Scientist: The target is a DksA/TraR C4-type zinc finger domain protein from the Parcubacteria group. What is its binding site like?

Colleague: It is mostly helical, with a short loop, and mixes charged side chains with small hydrophobic patches. None of these binders has been made or tested, so structures and outcomes alike are computed.

Scientist: The target sequence is MGEIKMTKEEIKKYKGVLEQEKARLEKEVAEHEKLVDFGVDIDGADEEADEAEEMGNQMAISHDLRKRLTEIEGAFDRMKNGTYGKCVRCGGEISKEVLEIVPESELCAKCKKAG

Our first template, a 74-residue minibinder, is PMPASVEARLEEYRAMVERYKKMTDPKEAERLFNELLKIHADLRNIGMAMPDTPEVQRLRRWNHSLIMETLNAQ

Co-folded model of the target and the binder:
Amino acid sequence: MGEIKMTKEEIKKYKGVLEQEKARLEKEVAEHEKLVDFGVDIDGADEEADEAEEMGNQMAISHDLRKRLTEIEGAFDRMKNGTYGKCVRCGGEISKEVLEIVPESELCAKCKKAG
Amino acid sequence: PMPASVEARLEEYRAMVERYKKMTDPKEAERLFNELLKIHADLRNIGMAMPDTPEVQRLRRWNHSLIMETLNAQ
């Protein structure tokens, strides 16, 4: 029985998935940040209150999306330096079950739960 | 617009995530986790096949958020 090891084909698959997701998220970030720019330029008391709430929602979405983009870039770095699939906290393997769902994950399930 | 069947599936998914987070029976928790993985994959494929509208973007964000909750509760 050979050791379970991530193949070049599996890494290439996950990289392709992440590249596609990165492009999608980048477009989405640009869309939300464009709406924030328009809200800053609009004046009016009642409109400003509604625009402030909408701007807050758009900024929150943009921040979450940018965090995911950072995680994806981290996954690319780990693919490049040969540590992809290893938990950055404990060094244990991240299950392929997790990577099929969240290929950008840097933590195993145990370390995600521990915080 | 988002098909009603997809919206119903997403609400089902959200409810099942809450059940998983509260499940204490290891055998049932494993079964729910595997079911959640299948639902997540189905919704991801649906979202990838749909036009990139604000509603579909919201689906993708919600699906991602729910699976992250599932993984963090594992």

How do F33L, L37I and R44Q together alter the way the binder recognises the target?

Colleague: Predicted recognition worsens, so the template stays. All three lie in the binder's second helix. F33 grazes target E97, whereas leucine makes no lasting contact. I37 keeps L37's contact with target I101 but loses E97, and Q44 lacks arginine's hydrogen bond to the backbone of target E100. Binder L71 also leaves target V102. Shorter reach may be the problem, but no single replacement can be blamed.

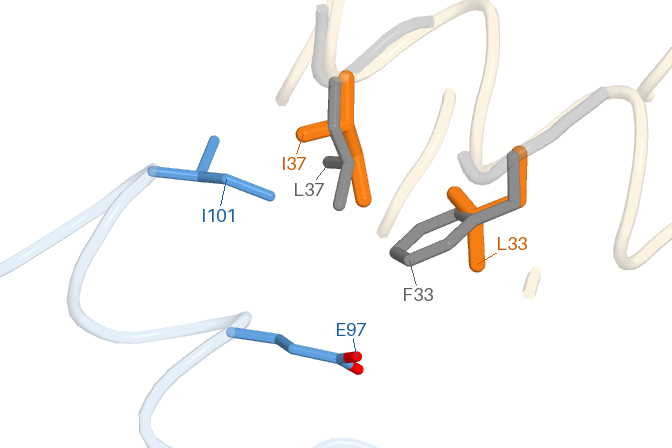
Binder replacements L37I and F33L near target E97 and I101, with old side chains in gray, new ones in orange and target residues in blue. Here and below, any dashes link polar atoms that lie close in one sampled model; the description keeps to bonds found in a majority of the models.

Scientist: How would you evaluate the effect of I67M, in the third helix, on affinity?

Colleague: It has no discernible effect on predicted affinity and isn't adopted. Isoleucine and methionine both rest against target I101, suggesting that either hydrophobic shape serves. Elsewhere, the backbone of binder Q74 gains a hydrogen bond to target K113, while binder L71 loses target V102.

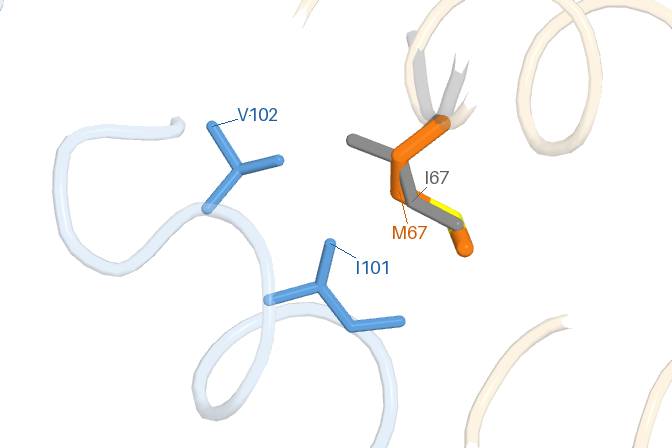
Binder replacement I67M beside target I101 and V102.

Scientist: What is the expected affinity change for the Q74N variant?

Colleague: A predicted increase, making this the new template. At the binder's C-terminal tip, glutamine only brushes target A109 and K113, while asparagine settles against K113. The shorter amide may fit more comfortably there, though that is a small change to explain the gain.

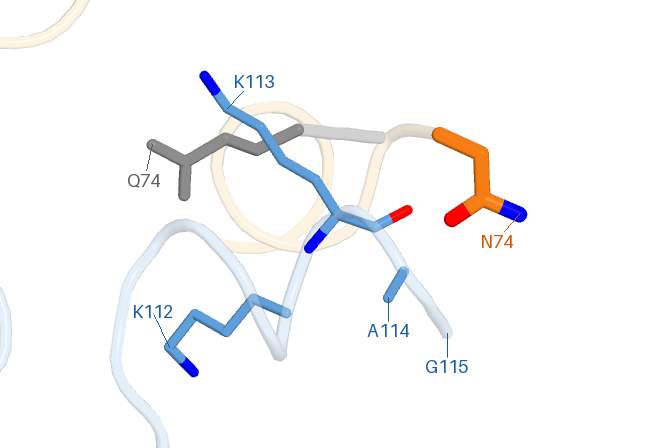
Binder replacement Q74N near target K112, K113, A114 and G115, with the old binder laid onto the new pose.

Scientist: If Q57I went into the binder, would the complex be more or less stable?

Colleague: Far less stable, by prediction, so we keep glutamine. From the third helix, Q57 lies against target E28 and hydrogen-bonds to target E31. With isoleucine, the binder can't be placed reliably. A branched hydrocarbon cannot make that hydrogen bond and probably sits poorly beside the carboxylates.

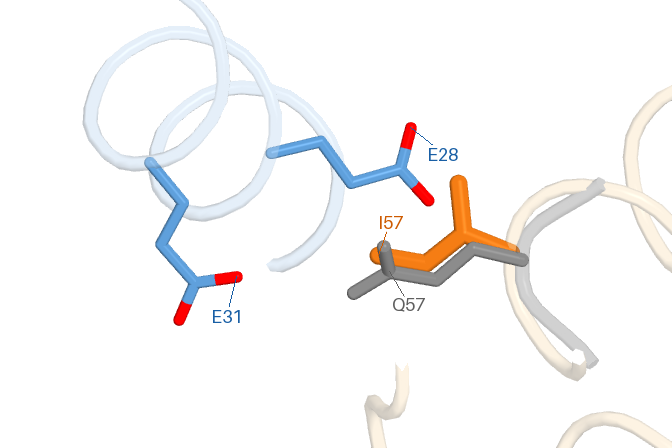
Binder replacement Q57I beside target E28 and E31.

Scientist: Does L71R improve binding, or is it a liability?

Colleague: It's a major predicted liability, and leucine stays. Near the end of the third helix, L71 nestles against target V102 and K112. The arginine variant has no trustworthy binding geometry. I infer that a long, positive side chain is unwelcome between a valine and a lysine.

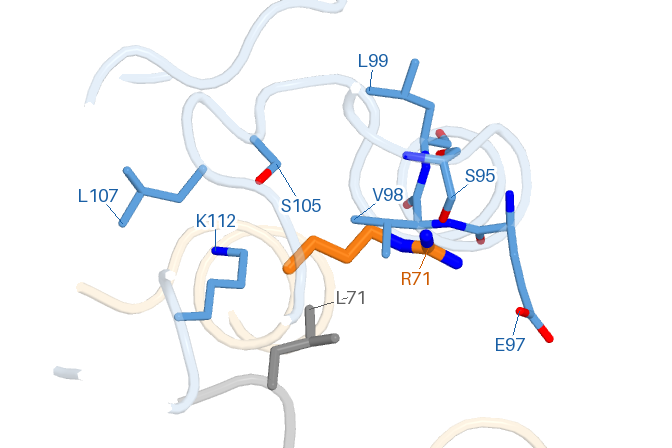
Binder replacement L71R, laid onto the earlier design's pose, near target residues including E97, V98, L107 and K112.

Scientist: What does Q57K do to recognition?

Colleague: Predicted recognition worsens sharply, so the template stands. Lysine keeps glutamine's contact with target E28 and turns the hydrogen bond with target E31 into a salt bridge. That looks attractive, but binder R61 loses target L65, and binder H64 loses its hydrogen bond to target R68. Accommodating lysine may disturb the rest of the helix's fit, at a cost the charge pairing doesn't repay.

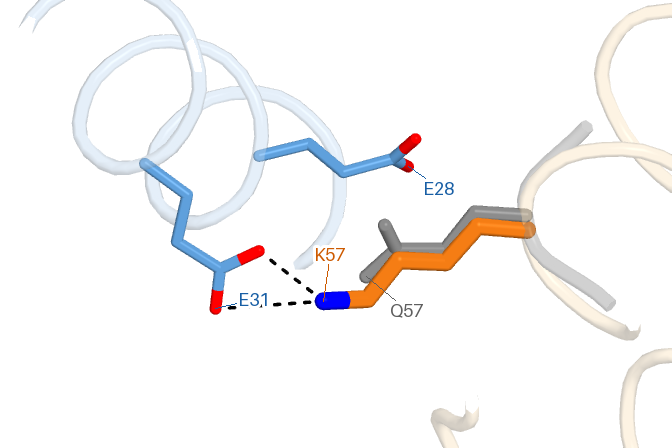
Binder replacement Q57K beside target E28 and E31.

Scientist: How do N34Q, H40F and G47L together affect affinity?

Colleague: Predicted affinity increases, and all three enter the template. They lie along the second helix. N34 only skims target E97, while the longer glutamine hydrogen-bonds to it. F40 meets target I101 as histidine does, but with a nonpolar ring that should suit isoleucine better. Neither G47 nor L47 holds a target contact, although leucine generally favors a helix more than glycine does. Any of these could contribute.

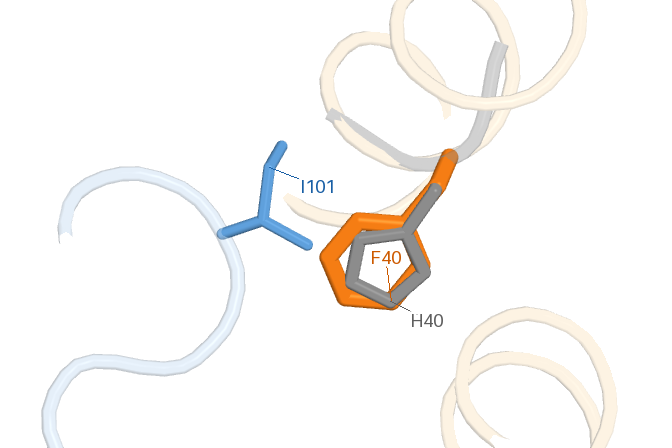
Binder replacement H40F beside target I101.

Scientist: What affinity change is expected for D42E?

Colleague: None to speak of is predicted, so aspartate remains. Neither residue engages the target from this second-helix position, and the replacement preserves the charge while adding just a methylene.

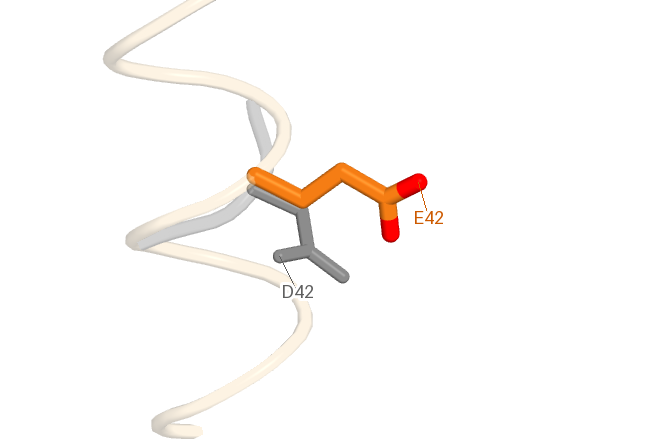
Binder replacement D42E, with no target residue close enough to be drawn.

Scientist: With F33Y, Q34A and R44H together, would the complex be more or less stable?

Colleague: Much less stable in the prediction, and none is carried forward. In the template, F33 has no persistent target contact, Q34 hydrogen-bonds to target E97, and R44 hydrogen-bonds to the backbone of target E100 and I101. The variant's placement is too uncertain to read contacts from. Alanine cannot make glutamine's bond, histidine lacks arginine's reach, and tyrosine adds a hydroxyl, but their effects can't be separated.

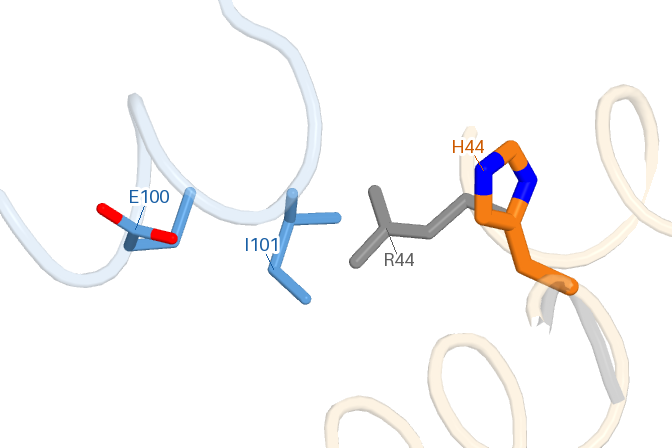
Binder replacement R44H near target E100 and I101, with the variant laid onto the earlier design's pose.

Scientist: Is Y13A a help to binding or a liability?

Colleague: It improves predicted binding and becomes part of the template. Neither tyrosine nor alanine at this first-helix position keeps contact with the target, yet the interface shifts. Binder R44 gives up its hydrogen bond to the backbone of target E100, lies against target I101 and P103, and approaches the like-charged target R68. Binder Q34 and L37 both let go of target E97. Removing the ring may let the helices settle differently, but the contacts don't clearly explain the gain.

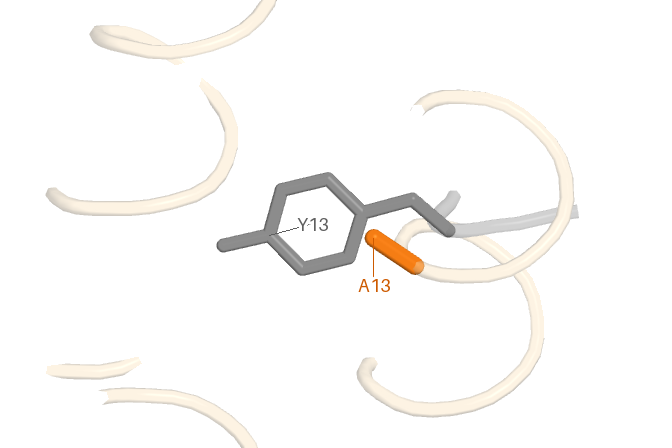
Binder replacement Y13A, with no target residue near enough to be shown.

Scientist: How does W62F alter recognition?

Colleague: Predicted recognition is essentially unchanged, so tryptophan stays. Neither aromatic residue engages the target from this spot in the third helix. Binder R44 is no longer close to target R68, but easing that possible repulsion brings no evident benefit.

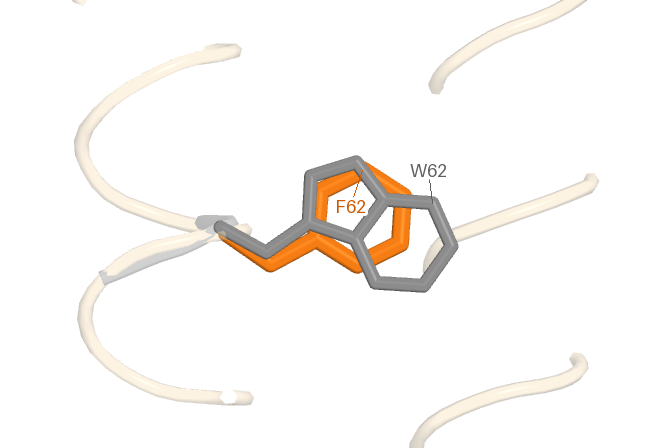
Binder replacement W62F, with no target residue within drawing range.

Scientist: And the effect of H64Y on affinity?

Colleague: Nothing discernible is predicted, and we retain histidine. Both rings lie against target R68 from the third helix. Flat side chains often stack well with arginine, which may be why either serves.

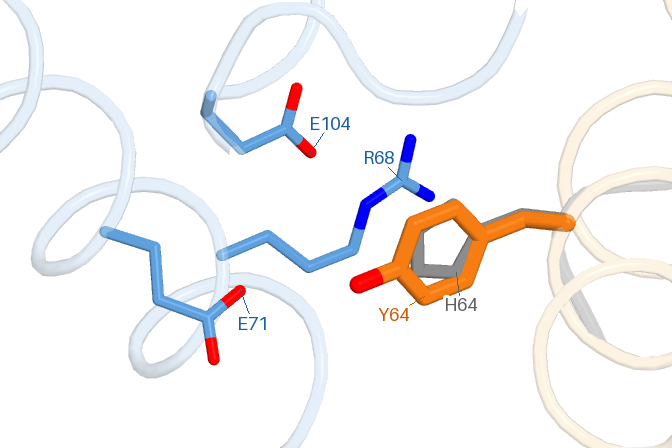
Binder replacement H64Y near target R68, E71 and E104.

Scientist: What change in affinity should we expect from L71F?

Colleague: Hardly any is predicted, so the template keeps leucine. L71 now touches target K112, and phenylalanine extends that to target I101 and A109. Binder E30 also gains a salt bridge with target K113, and binder M48 meets target V17. The ring seems to fit, but a broader interface need not be a better one.

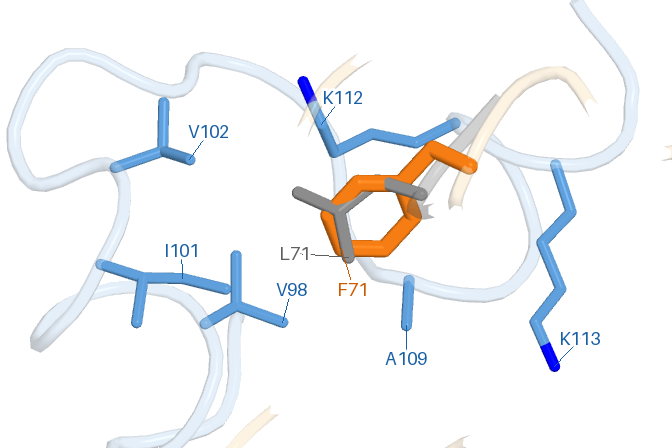
Binder replacement L71F among target residues including I101, A109 and K112.

Scientist: Would R44L leave the complex more or less stable?

Colleague: About equally stable, as modelled, and arginine stays. Leucine preserves the contact with target I101, loses target P103 and removes the positive charge near target R68. Those changes may offset each other. In this template, the position doesn't appear to need a charge.

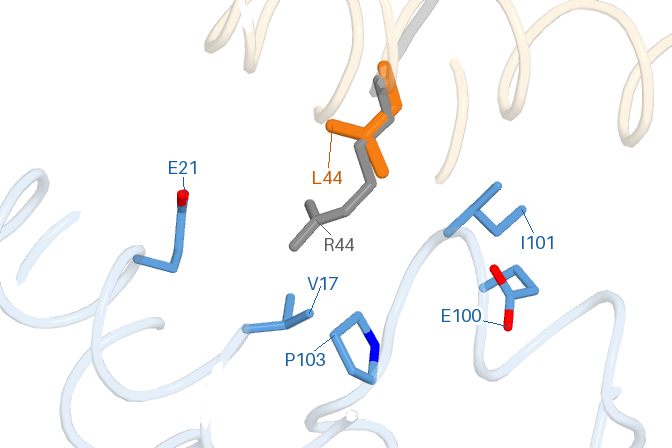
Binder replacement R44L near target residues including E21, I101 and P103.

Scientist: Do R44K, H64Y and M68Q together improve binding, or are they a liability?

Colleague: Neither; the set is predicted to be neutral and isn't adopted. K44 still touches target I101, hydrogen-bonds to its backbone and forms a salt bridge with target E21, while leaving target P103 and R68. Y64 stays against target R68 and adds a hydrogen bond to target E71. Binder M68 rests on target V102, whereas glutamine merely brushes V102 and K112. Poorer hydrophobic contact might cancel the polar gains, or those gains may be worth little in water.

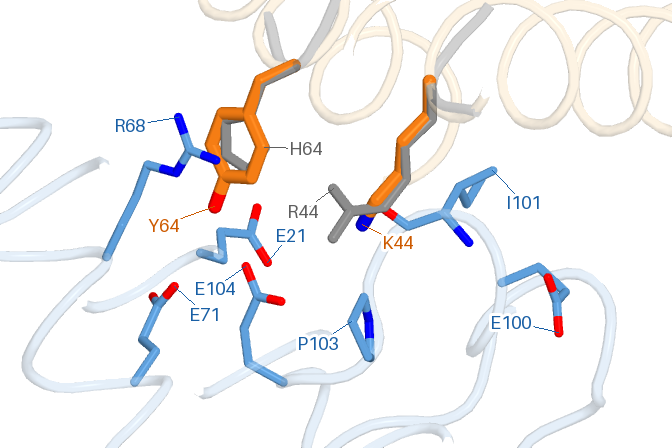
Binder replacements R44K and H64Y near target residues including E21, R68, E71 and I101.

Scientist: Does N74D change how the binder recognises the target?

Colleague: Predicted recognition is about the same, so asparagine remains. In this template, N74 only grazes target K113, and aspartate forms no lasting contact despite its complementary charge. The backbones of binder T70 and N72 hydrogen-bond to K113 instead, and binder D52 meets target R24. Meanwhile, binder F33 loses K113 and binder L37 loses target I101. These exchanges appear to balance.

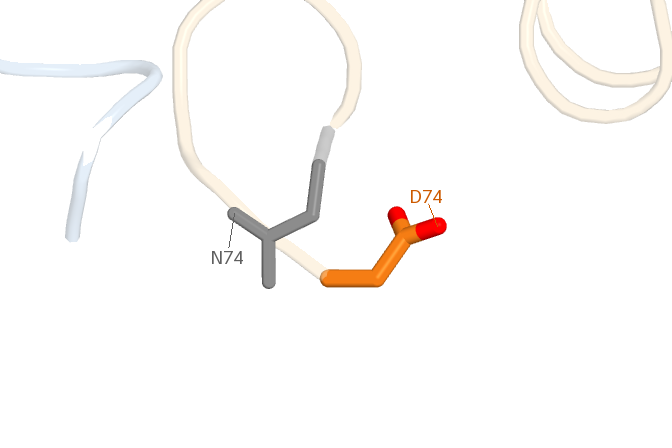
Binder replacement N74D, with the old binder laid onto the new pose and no target residue close enough to be drawn.

Scientist: How would you evaluate L71W for affinity?

Colleague: Predicted affinity decreases steeply, so leucine stays. Tryptophan keeps leucine's contact with target K112 and adds target V98, C108 and A109. Binder L37 and R44 regain target E97 and the E100 backbone, respectively, and binder N72 hydrogen-bonds to K112. However, binder F33 loses target K113, and R44 moves away from target P103 and R68. Since phenylalanine is tolerated, the larger ring may force a poorer overall fit, though the contacts alone don't explain so large a drop.

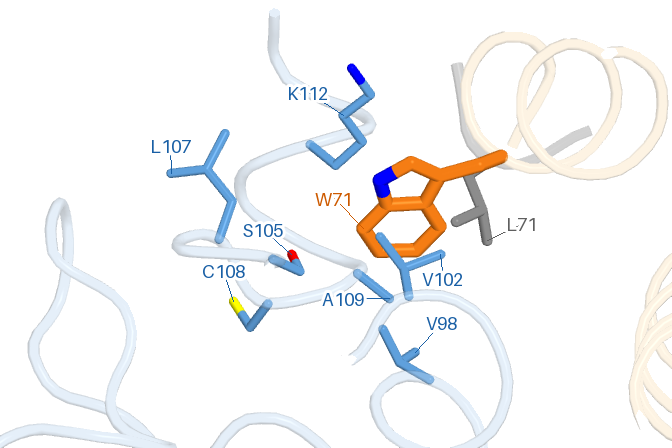
Binder replacement L71W among target residues including V98, C108, A109 and K112.

Scientist: Which design comes out best overall?

Colleague: The template carrying Y13A, N34Q, H40F, G47L and Q74N. It is predicted to bind far better than the starting design, with a confidently modelled interface.

Its sequence is PMPASVEARLEEARAMVERYKKMTDPKEAERLFQELLKIFADLRNILMAMPDTPEVQRLRRWNHSLIMETLNAN

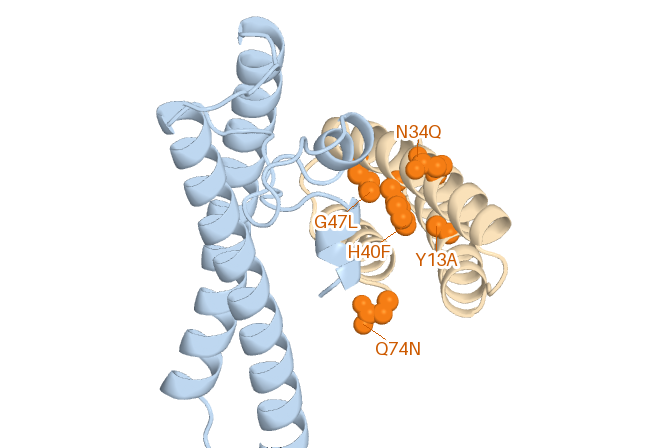
The whole final complex, with the target in pale blue, the binder in pale orange and side chains that differ from the start as orange spheres.

Scientist: So what does this target want from a binder?

Colleague: The predictions favor hydrophobic cover for target I101 and V102, supplied by binder L37, F40, I67 and M68, with methionine also acceptable at 67. Binder R44 adds contact with target I101 and P103, and leucine does about as well. Nearby, binder F33 lies against target A109 and K113, and binder Y20 hydrogen-bonds to K113. Binder position 71, beside target K112, suits leucine or phenylalanine.

On the charged stretch, they favor a neutral amide at binder 57, where glutamine meets target E28 and hydrogen-bonds to E31. Binder R61 pairs with target E28, hydrogen-bonds to H32 and touches I61 and L65, although it is never varied. Binder D52 pairs with target K27, and binder 64 takes a histidine or tyrosine ring against target R68.

The predictions argue against isoleucine or lysine at binder 57, arginine or tryptophan at 71, and the two combined replacements involving 33 and 44. They also caution against choosing a side chain just for an extra salt bridge or more contact, since the fit of the whole binder appears to matter more.